The target is a bacterial transposase IS110-like N-terminal domain-containing protein, possibly just one domain of it: MSEYFLGIDVSKGYADFILLDNKKNIIEKNFQLDDTFEGHHHLYSFLSSFIANTPDAYIITAVESTGGYENNWVNLLLKLQEDLPVSVARLNPFGVSHSSKADLKRVITDKISALCIAEYLINHRSKVSFAQEDYFAPLRKQWIFIKLLVKQKVQLYNQLESLLYSVNPEVLIFCKHGNLNGFYSCLKDILLQAVFLKLLFPR

The starting binder is a nanobody, numbered sequentially along its chain rather than by an antibody scheme: QVQLQESGGGLVQAGGSLRLSCAASGNTSDINNLGWYRQAPGKEREFVAAITKRGTANYADSVKGRFTISRDNAKNTVYLQMNSLKPEDTAVYYCASLPKGYWGQGTQVTVSS

The site on the target includes the helical residues Gln81, Glu82, Asp83 and Arg125, the strand residues Tyr58 and Ser87, and the loop residues Met1, Pro55, Pro85, Phe130 and Gln132. At the outset, the binder's CDR1 loop lies by Tyr58, Gln81 and Gln132, CDR2 meets the acidic pair Glu82 and Asp83, and CDR3 reaches from Met1 across Tyr58 to Phe130.

All structures and binding outcomes here are computational predictions, not experimental measurements. Each round makes a mutation in the template, the best design so far, and is judged against it.

With p.Gly101Glu in CDR3, is binding to the target tightened or loosened?

Result: Tightened, by the look of the prediction. The glycine only grazes the target's Arg125, while the glutamate sits near the target's Glu3, a like charge that does not explain a gain. The benefit may arise elsewhere: the binder's Asn32 and Thr56 gain hydrogen bonds to the backbone of the target's Gln81 and Asp83, respectively, and its Thr52 now rests on Pro85. Glu101 enters the template.

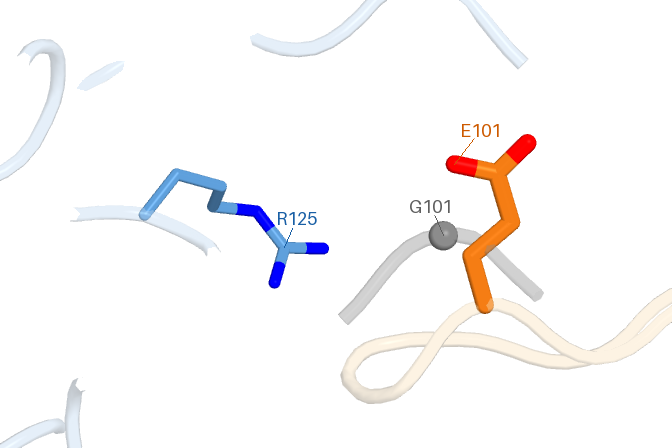
The p.Gly101Glu mutation beside the target's Arg125, with the old residue in gray, the new one in orange and the target in blue. Throughout, dashed lines are the polar contacts of just the one model drawn; only those that persist from model to model count as bonds in the text.

Can p.Leu98Ile in CDR3 be regarded as beneficial for engagement of the target?

Result: No, it is predicted to be strongly detrimental. Leucine packs against the target's Met1 and Tyr58. Isoleucine keeps Tyr58 but trades Met1 for the charged Glu3, a poorer partner for a hydrocarbon. The two side chains are the same size, so branching closer to the backbone is the likely trouble. Leu98 stays.

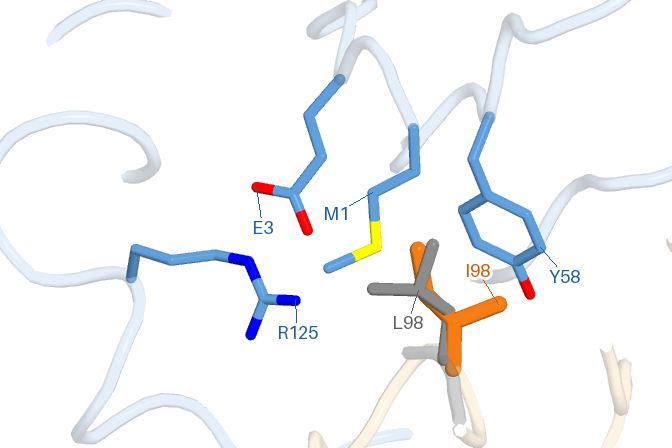
The p.Leu98Ile mutation with the target's Met1, Glu3, Tyr58 and Arg125.

What is the expected binding outcome of p.Pro99Thr in CDR3?

Result: Probably much diminished binding. The proline nestles against the target's Tyr58, Ser87 and Phe130, and its backbone hydrogen-bonds to Arg125. The threonine variant cannot be placed reliably on the target, so its contacts are unknown. Proline's ring may both fill this spot and hold the loop in shape.

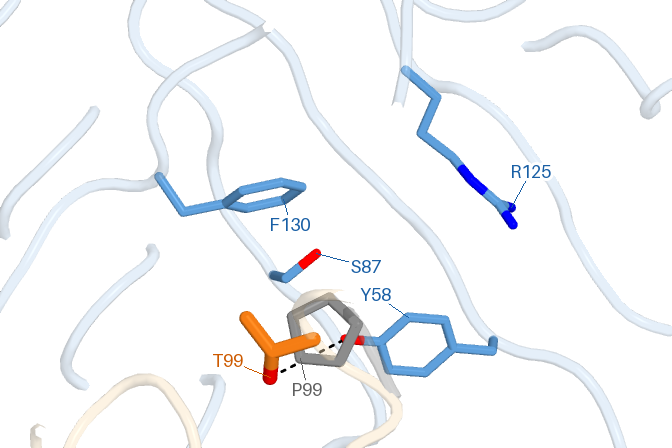
The p.Pro99Thr mutation with the target's Tyr58, Ser87, Arg125 and Phe130.

Does p.Pro99Ala, at the same position, tighten or loosen binding?

Result: It loosens it greatly, according to the model. Alanine retains the Arg125 bond and the Phe130 contact but leaves the target's Tyr58 and Ser87. The binder's Asn32 also loses its hydrogen bonds to Tyr58 and the backbone of Gln81 and Val86. New contacts from the binder's Asn33, Leu98 and Glu101 do not compensate, which again suggests that the ring matters. Pro99 stays.

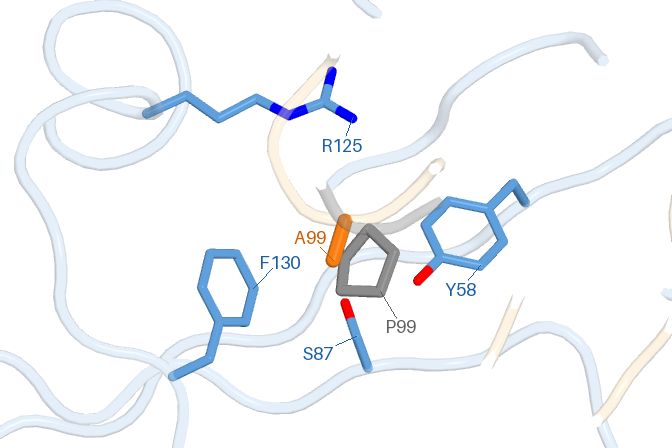
The p.Pro99Ala mutation with the target's Tyr58, Ser87, Arg125 and Phe130.

Is p.Asn58Tyr, at the binder's own position 58 in CDR2, beneficial for engagement?

Result: No, it is computed to be detrimental. Asparagine rests on the target's Pro55, and tyrosine adds Ile51 and Pro85. An aromatic ring would ordinarily suit such nonpolar neighbors, so the contacts alone do not account for the loss. The template is unchanged.

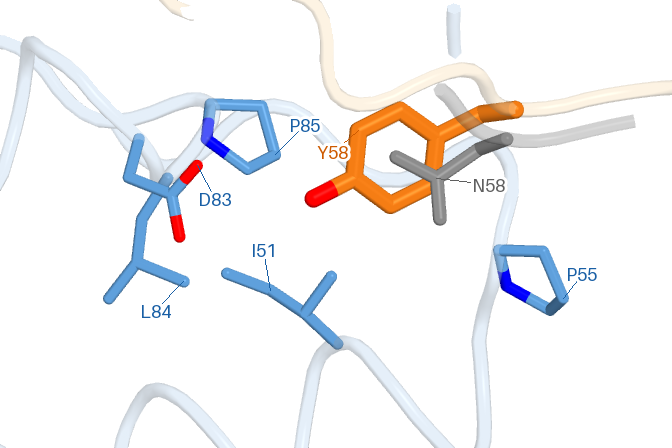
The p.Asn58Tyr mutation with the target's Ile51, Pro55, Asp83, Leu84 and Pro85.

What binding outcome is expected from p.Lys100Glu in CDR3?

Result: Probably far weaker binding. Lysine lays its long chain on the target's Phe130 and hydrogen-bonds to the backbone of Ser126. Glutamate, shorter and unable to donate such a bond, makes no lasting contact. The binder's Asn32 also loses its bonds to Tyr58, Gln81 and Val86, suggesting that the disturbance spreads beyond CDR3. The mutation is dropped.

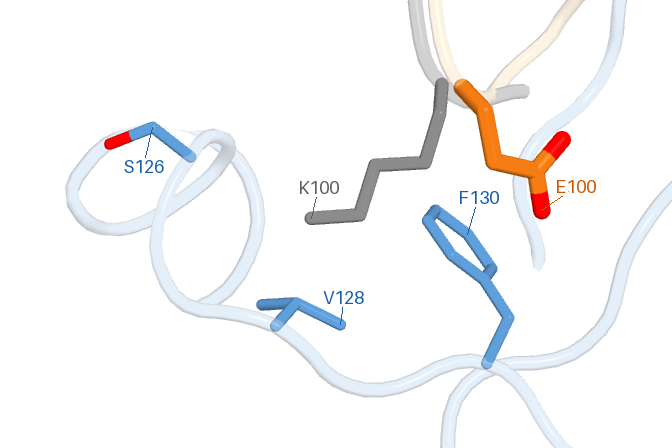
The p.Lys100Glu mutation with the target's Ser126, Val128 and Phe130.

With p.Ser29Ala in CDR1, is binding tightened or loosened?

Result: Seemingly neither, in the prediction. In the current template the serine only brushes the target's Gln132, and alanine does the same. The hydroxyl appears to add little at this edge of the site, and the template keeps Ser29.

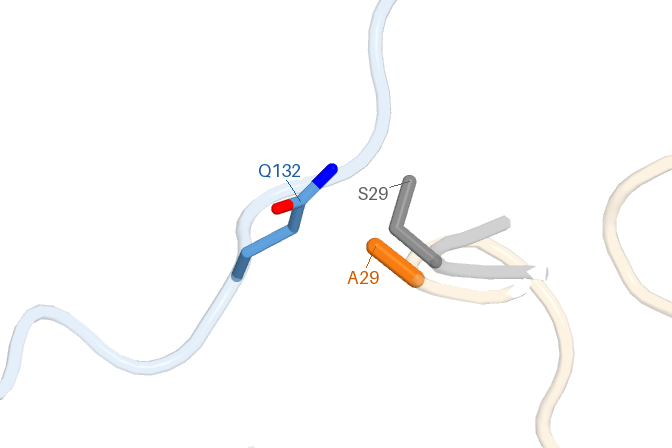
The p.Ser29Ala mutation beside the target's Gln132.

Can p.Lys100Tyr in CDR3 be regarded as beneficial for engagement of the target?

Result: Yes, it is predicted to be beneficial. Tyrosine gives up lysine's bond to the backbone of the target's Ser126, but it both packs against Phe130 and hydrogen-bonds to that residue's backbone. An aromatic ring is a natural partner for phenylalanine, and the bond may help fix it in place. Tyr100 joins Glu101 in the template.

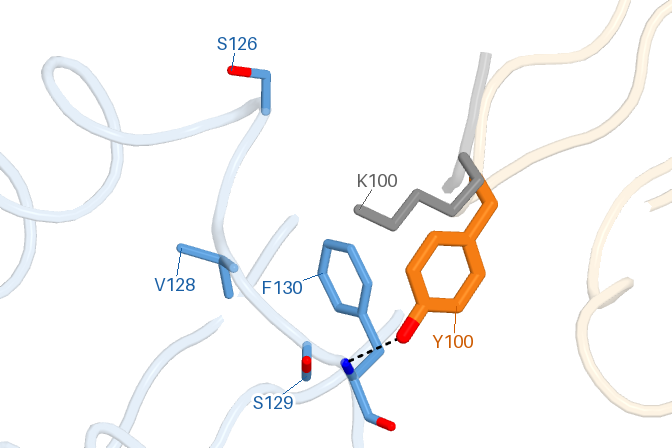
The p.Lys100Tyr mutation with the target's Ser126, Val128, Ser129 and Phe130.

What is the expected binding outcome of p.Arg54Asn in CDR2?

Result: Probably unchanged binding. Arginine packs against the target's Glu82 and Asp83, forms salt bridges with them, and makes a backbone-to-backbone hydrogen bond with Glu82. Asparagine keeps the packing and the backbone bond, replacing the salt bridges with a hydrogen bond to Asp83. A positive charge thus seems dispensable when a neutral polar group can stand in. With nothing gained, Arg54 stays.

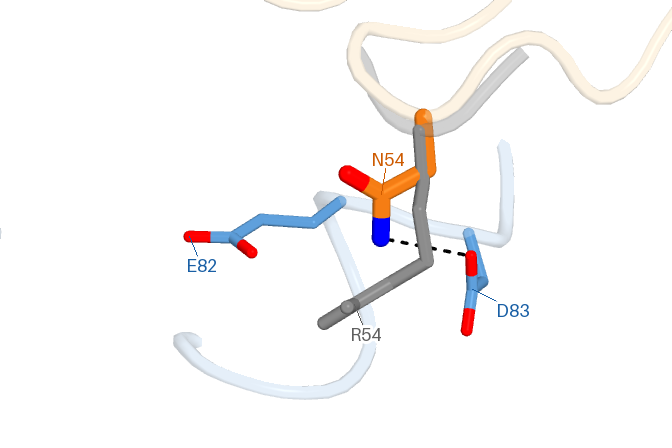
The p.Arg54Asn mutation with the target's Glu82 and Asp83.

Is binding tightened or loosened by p.Asp30Ser in CDR1?

Result: Neither, as far as the model shows. Aspartate hydrogen-bonds to the target's Gln132, whereas the shorter serine hardly reaches it. A bond at the rim may be worth little because water can take its place. The template retains Asp30.

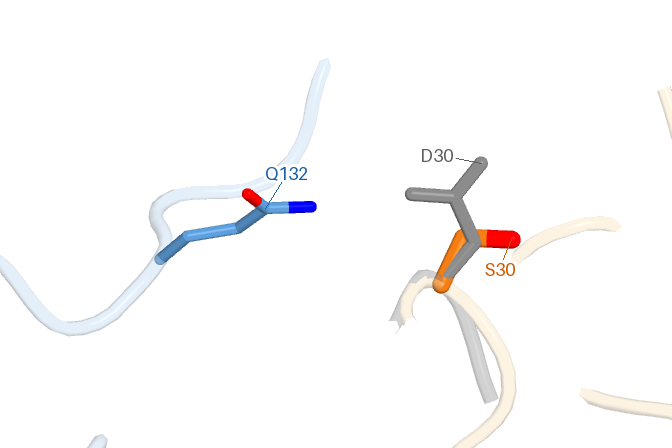
The p.Asp30Ser mutation beside the target's Gln132.

Does p.Thr52Met in CDR2 benefit engagement of the target?

Result: No, the predicted effect is detrimental. Threonine hydrogen-bonds to the backbone of the target's Glu82 while sitting against Asp83 and Leu84. Methionine keeps that packing and extends it to Pro85, but it has no hydroxyl and the bond disappears. The extra nonpolar contact apparently cannot repay that loss, so Thr52 stays.

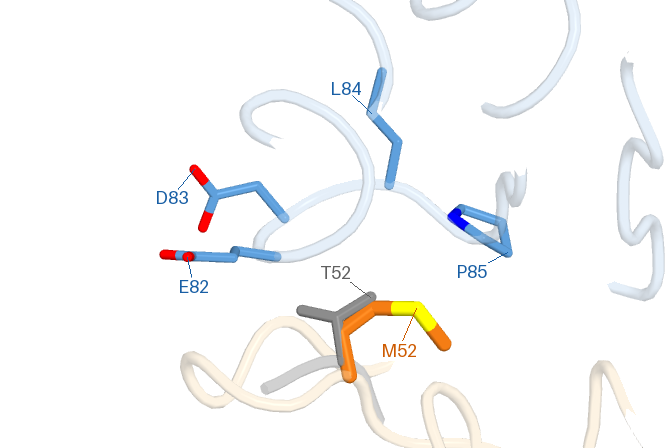
The p.Thr52Met mutation with the target's Glu82, Asp83, Leu84 and Pro85.

What is the expected effect on binding of p.Leu98Tyr in CDR3?

Result: Probably little change. Unlike isoleucine, tyrosine preserves the packing on both the target's Met1 and Tyr58, and it adds a hydrogen bond to the Met1 backbone. Meanwhile the binder's Asn32 loses its bond to the backbone of Val86, which may offset the gain. The template keeps leucine.

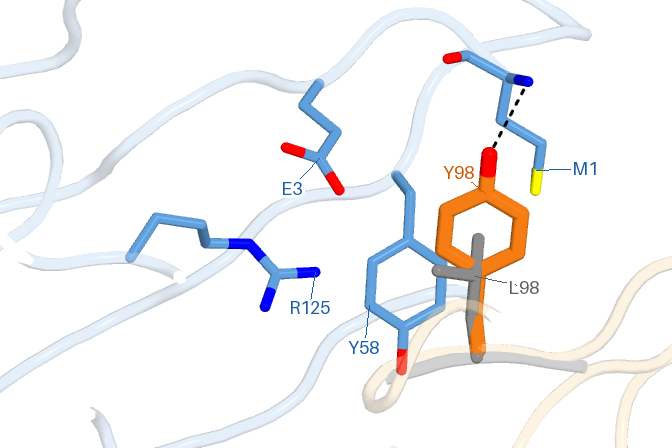
The p.Leu98Tyr mutation with the target's Met1, Glu3, Tyr58 and Arg125.

With p.Thr52Arg in CDR2, is binding tightened or loosened?

Result: Loosened, going by the prediction. Despite the acidic neighborhood, arginine forms no salt bridge. It leans on the target's Glu82 and Pro85, giving up threonine's hydrogen bond and its contacts with Asp83 and Leu84. Other binder residues shift too: Phe47 reaches Met1, Asn58 swaps packing on Pro55 for a bond to its backbone, and Pro99 leaves the target's Tyr58. As with methionine, a long side chain seems a poor substitute, and it is not kept.

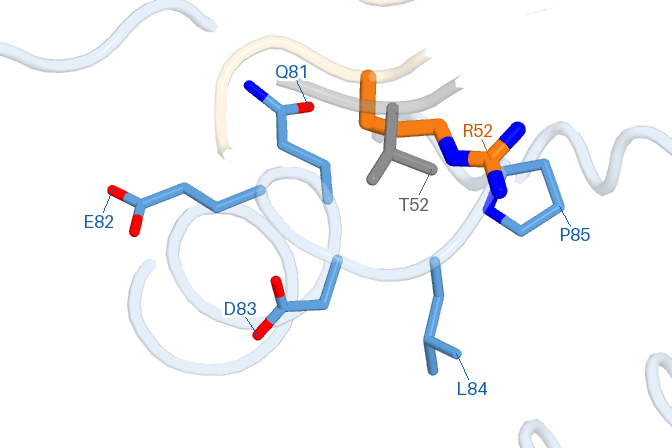
The p.Thr52Arg mutation with the target's Gln81, Glu82, Asp83, Leu84 and Pro85.

Can p.Arg54Val in CDR2 be regarded as beneficial for engagement?

Result: No, it is modelled as highly detrimental. Valine keeps the backbone bond with the target's Glu82 and still touches Glu82 and Asp83, but offers their carboxylates no polar partner. Since asparagine also lacks the salt bridges and is tolerated, the likely requirement is a side chain that can donate a hydrogen bond. Arg54 remains.

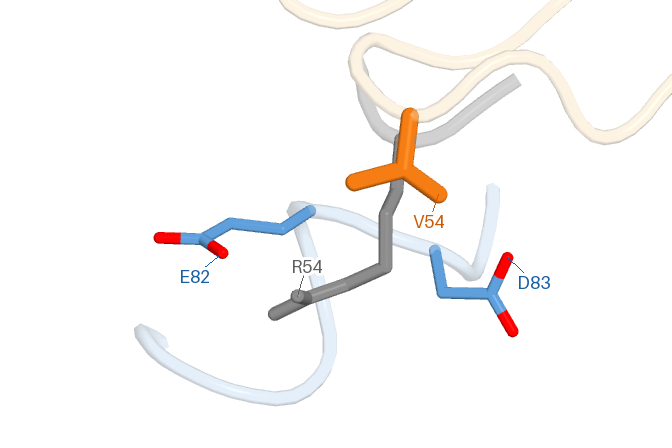
The p.Arg54Val mutation with the target's Glu82 and Asp83.

What is the expected binding outcome of p.Asn58Trp in CDR2?

Result: Probably greatly diminished binding. Tryptophan leaves the target's Pro55 for Ile51, Leu84 and Pro85, and the binder's Asn33 also comes to touch Pro85. With tyrosine unfavorable and the larger tryptophan more so, bulk here may disturb how the binder seats, however much surface it covers. Asn58 stays.

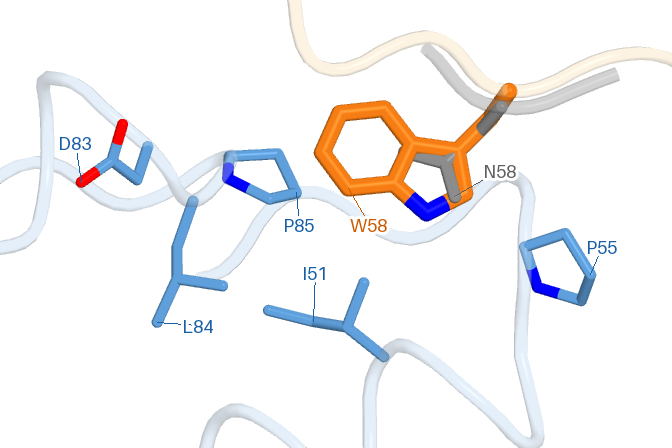
The p.Asn58Trp mutation with the target's Ile51, Pro55, Asp83, Leu84 and Pro85.

Does p.Leu98Phe in CDR3 tighten or loosen binding?

Result: Seemingly neither, as computed. Phenylalanine covers the target's Met1 and Tyr58 just as leucine does. The binder's Asn33 gains contact with Pro85, while its Asn32 loses the Val86 backbone bond. The side chains tolerated here all reach both Met1 and Tyr58, which appears to matter more than being aromatic. Leu98 is retained.

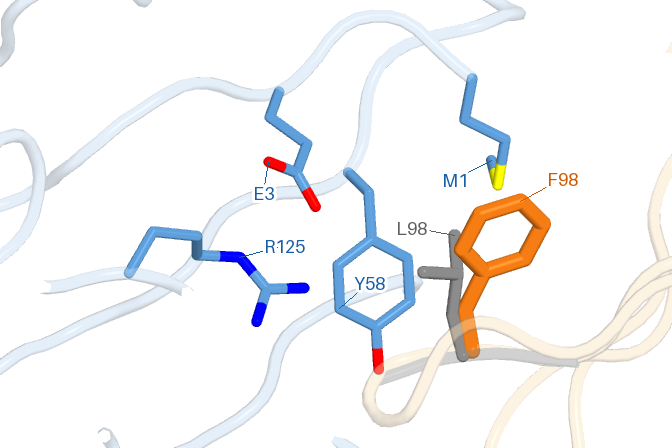
The p.Leu98Phe mutation with the target's Met1, Glu3, Tyr58 and Arg125.

Is p.Tyr100Ile in CDR3 beneficial for engagement of the target?

Result: No, it is expected to be detrimental. Isoleucine still packs against the target's Phe130 but loses the hydrogen bond to its backbone, and the binder's Asp30 loses its bond to Gln132. Nonpolar contact alone seems insufficient, though the roles of tyrosine's ring and hydroxyl cannot be separated. Tyr100 stays.

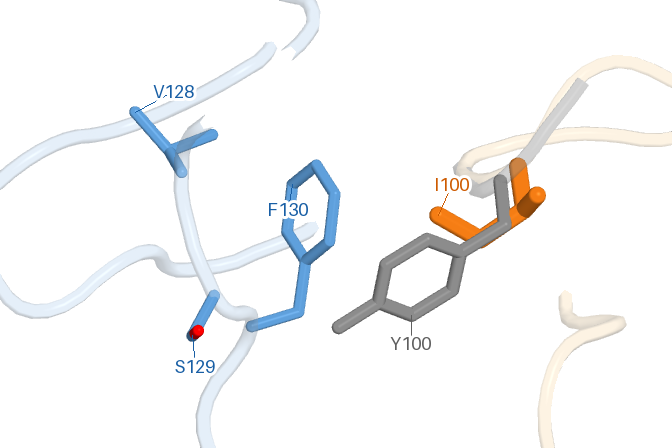
The p.Tyr100Ile mutation with the target's Val128, Ser129 and Phe130.

The best design overall carries p.Lys100Tyr + p.Gly101Glu. It is predicted to bind far better than the starting nanobody, with a confidently modelled interface: QVQLQESGGGLVQAGGSLRLSCAASGNTSDINNLGWYRQAPGKEREFVAAITKRGTANYADSVKGRFTISRDNAKNTVYLQMNSLKPEDTAVYYCASLPYEYWGQGTQVTVSS

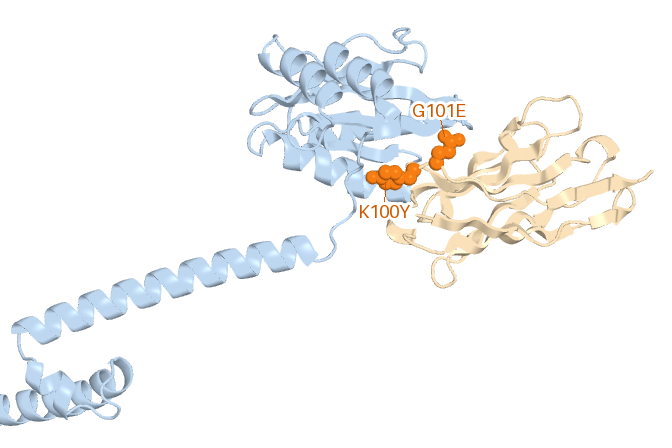
The final complex, with the target in pale blue, the binder in pale orange and the side chains of p.Lys100Tyr + p.Gly101Glu as orange spheres.

The predictions favor a binder whose CDR3 fits closely along the target's Met1, Tyr58 and Phe130. That means leucine or an aromatic residue at 98 to span Met1 and Tyr58, proline at 99, and tyrosine at 100 to combine packing with a hydrogen bond at Phe130. Glutamate is preferred to glycine at 101, perhaps for indirect reasons.

Against the target's Glu82 and Asp83, they favor the compact, polar threonine at 52 and a hydrogen-bond donor such as arginine or asparagine at 54. In CDR1, Asn32 bonds to the target's Tyr58 and Val86, though it is never itself mutated, while positions 29 and 30 tolerate the small side chains tried.

The changes they disfavor are isoleucine at 98, replacing Pro99, glutamate or isoleucine at 100, long side chains at 52, nonpolar valine at 54 and bulky aromatics at the binder's position 58.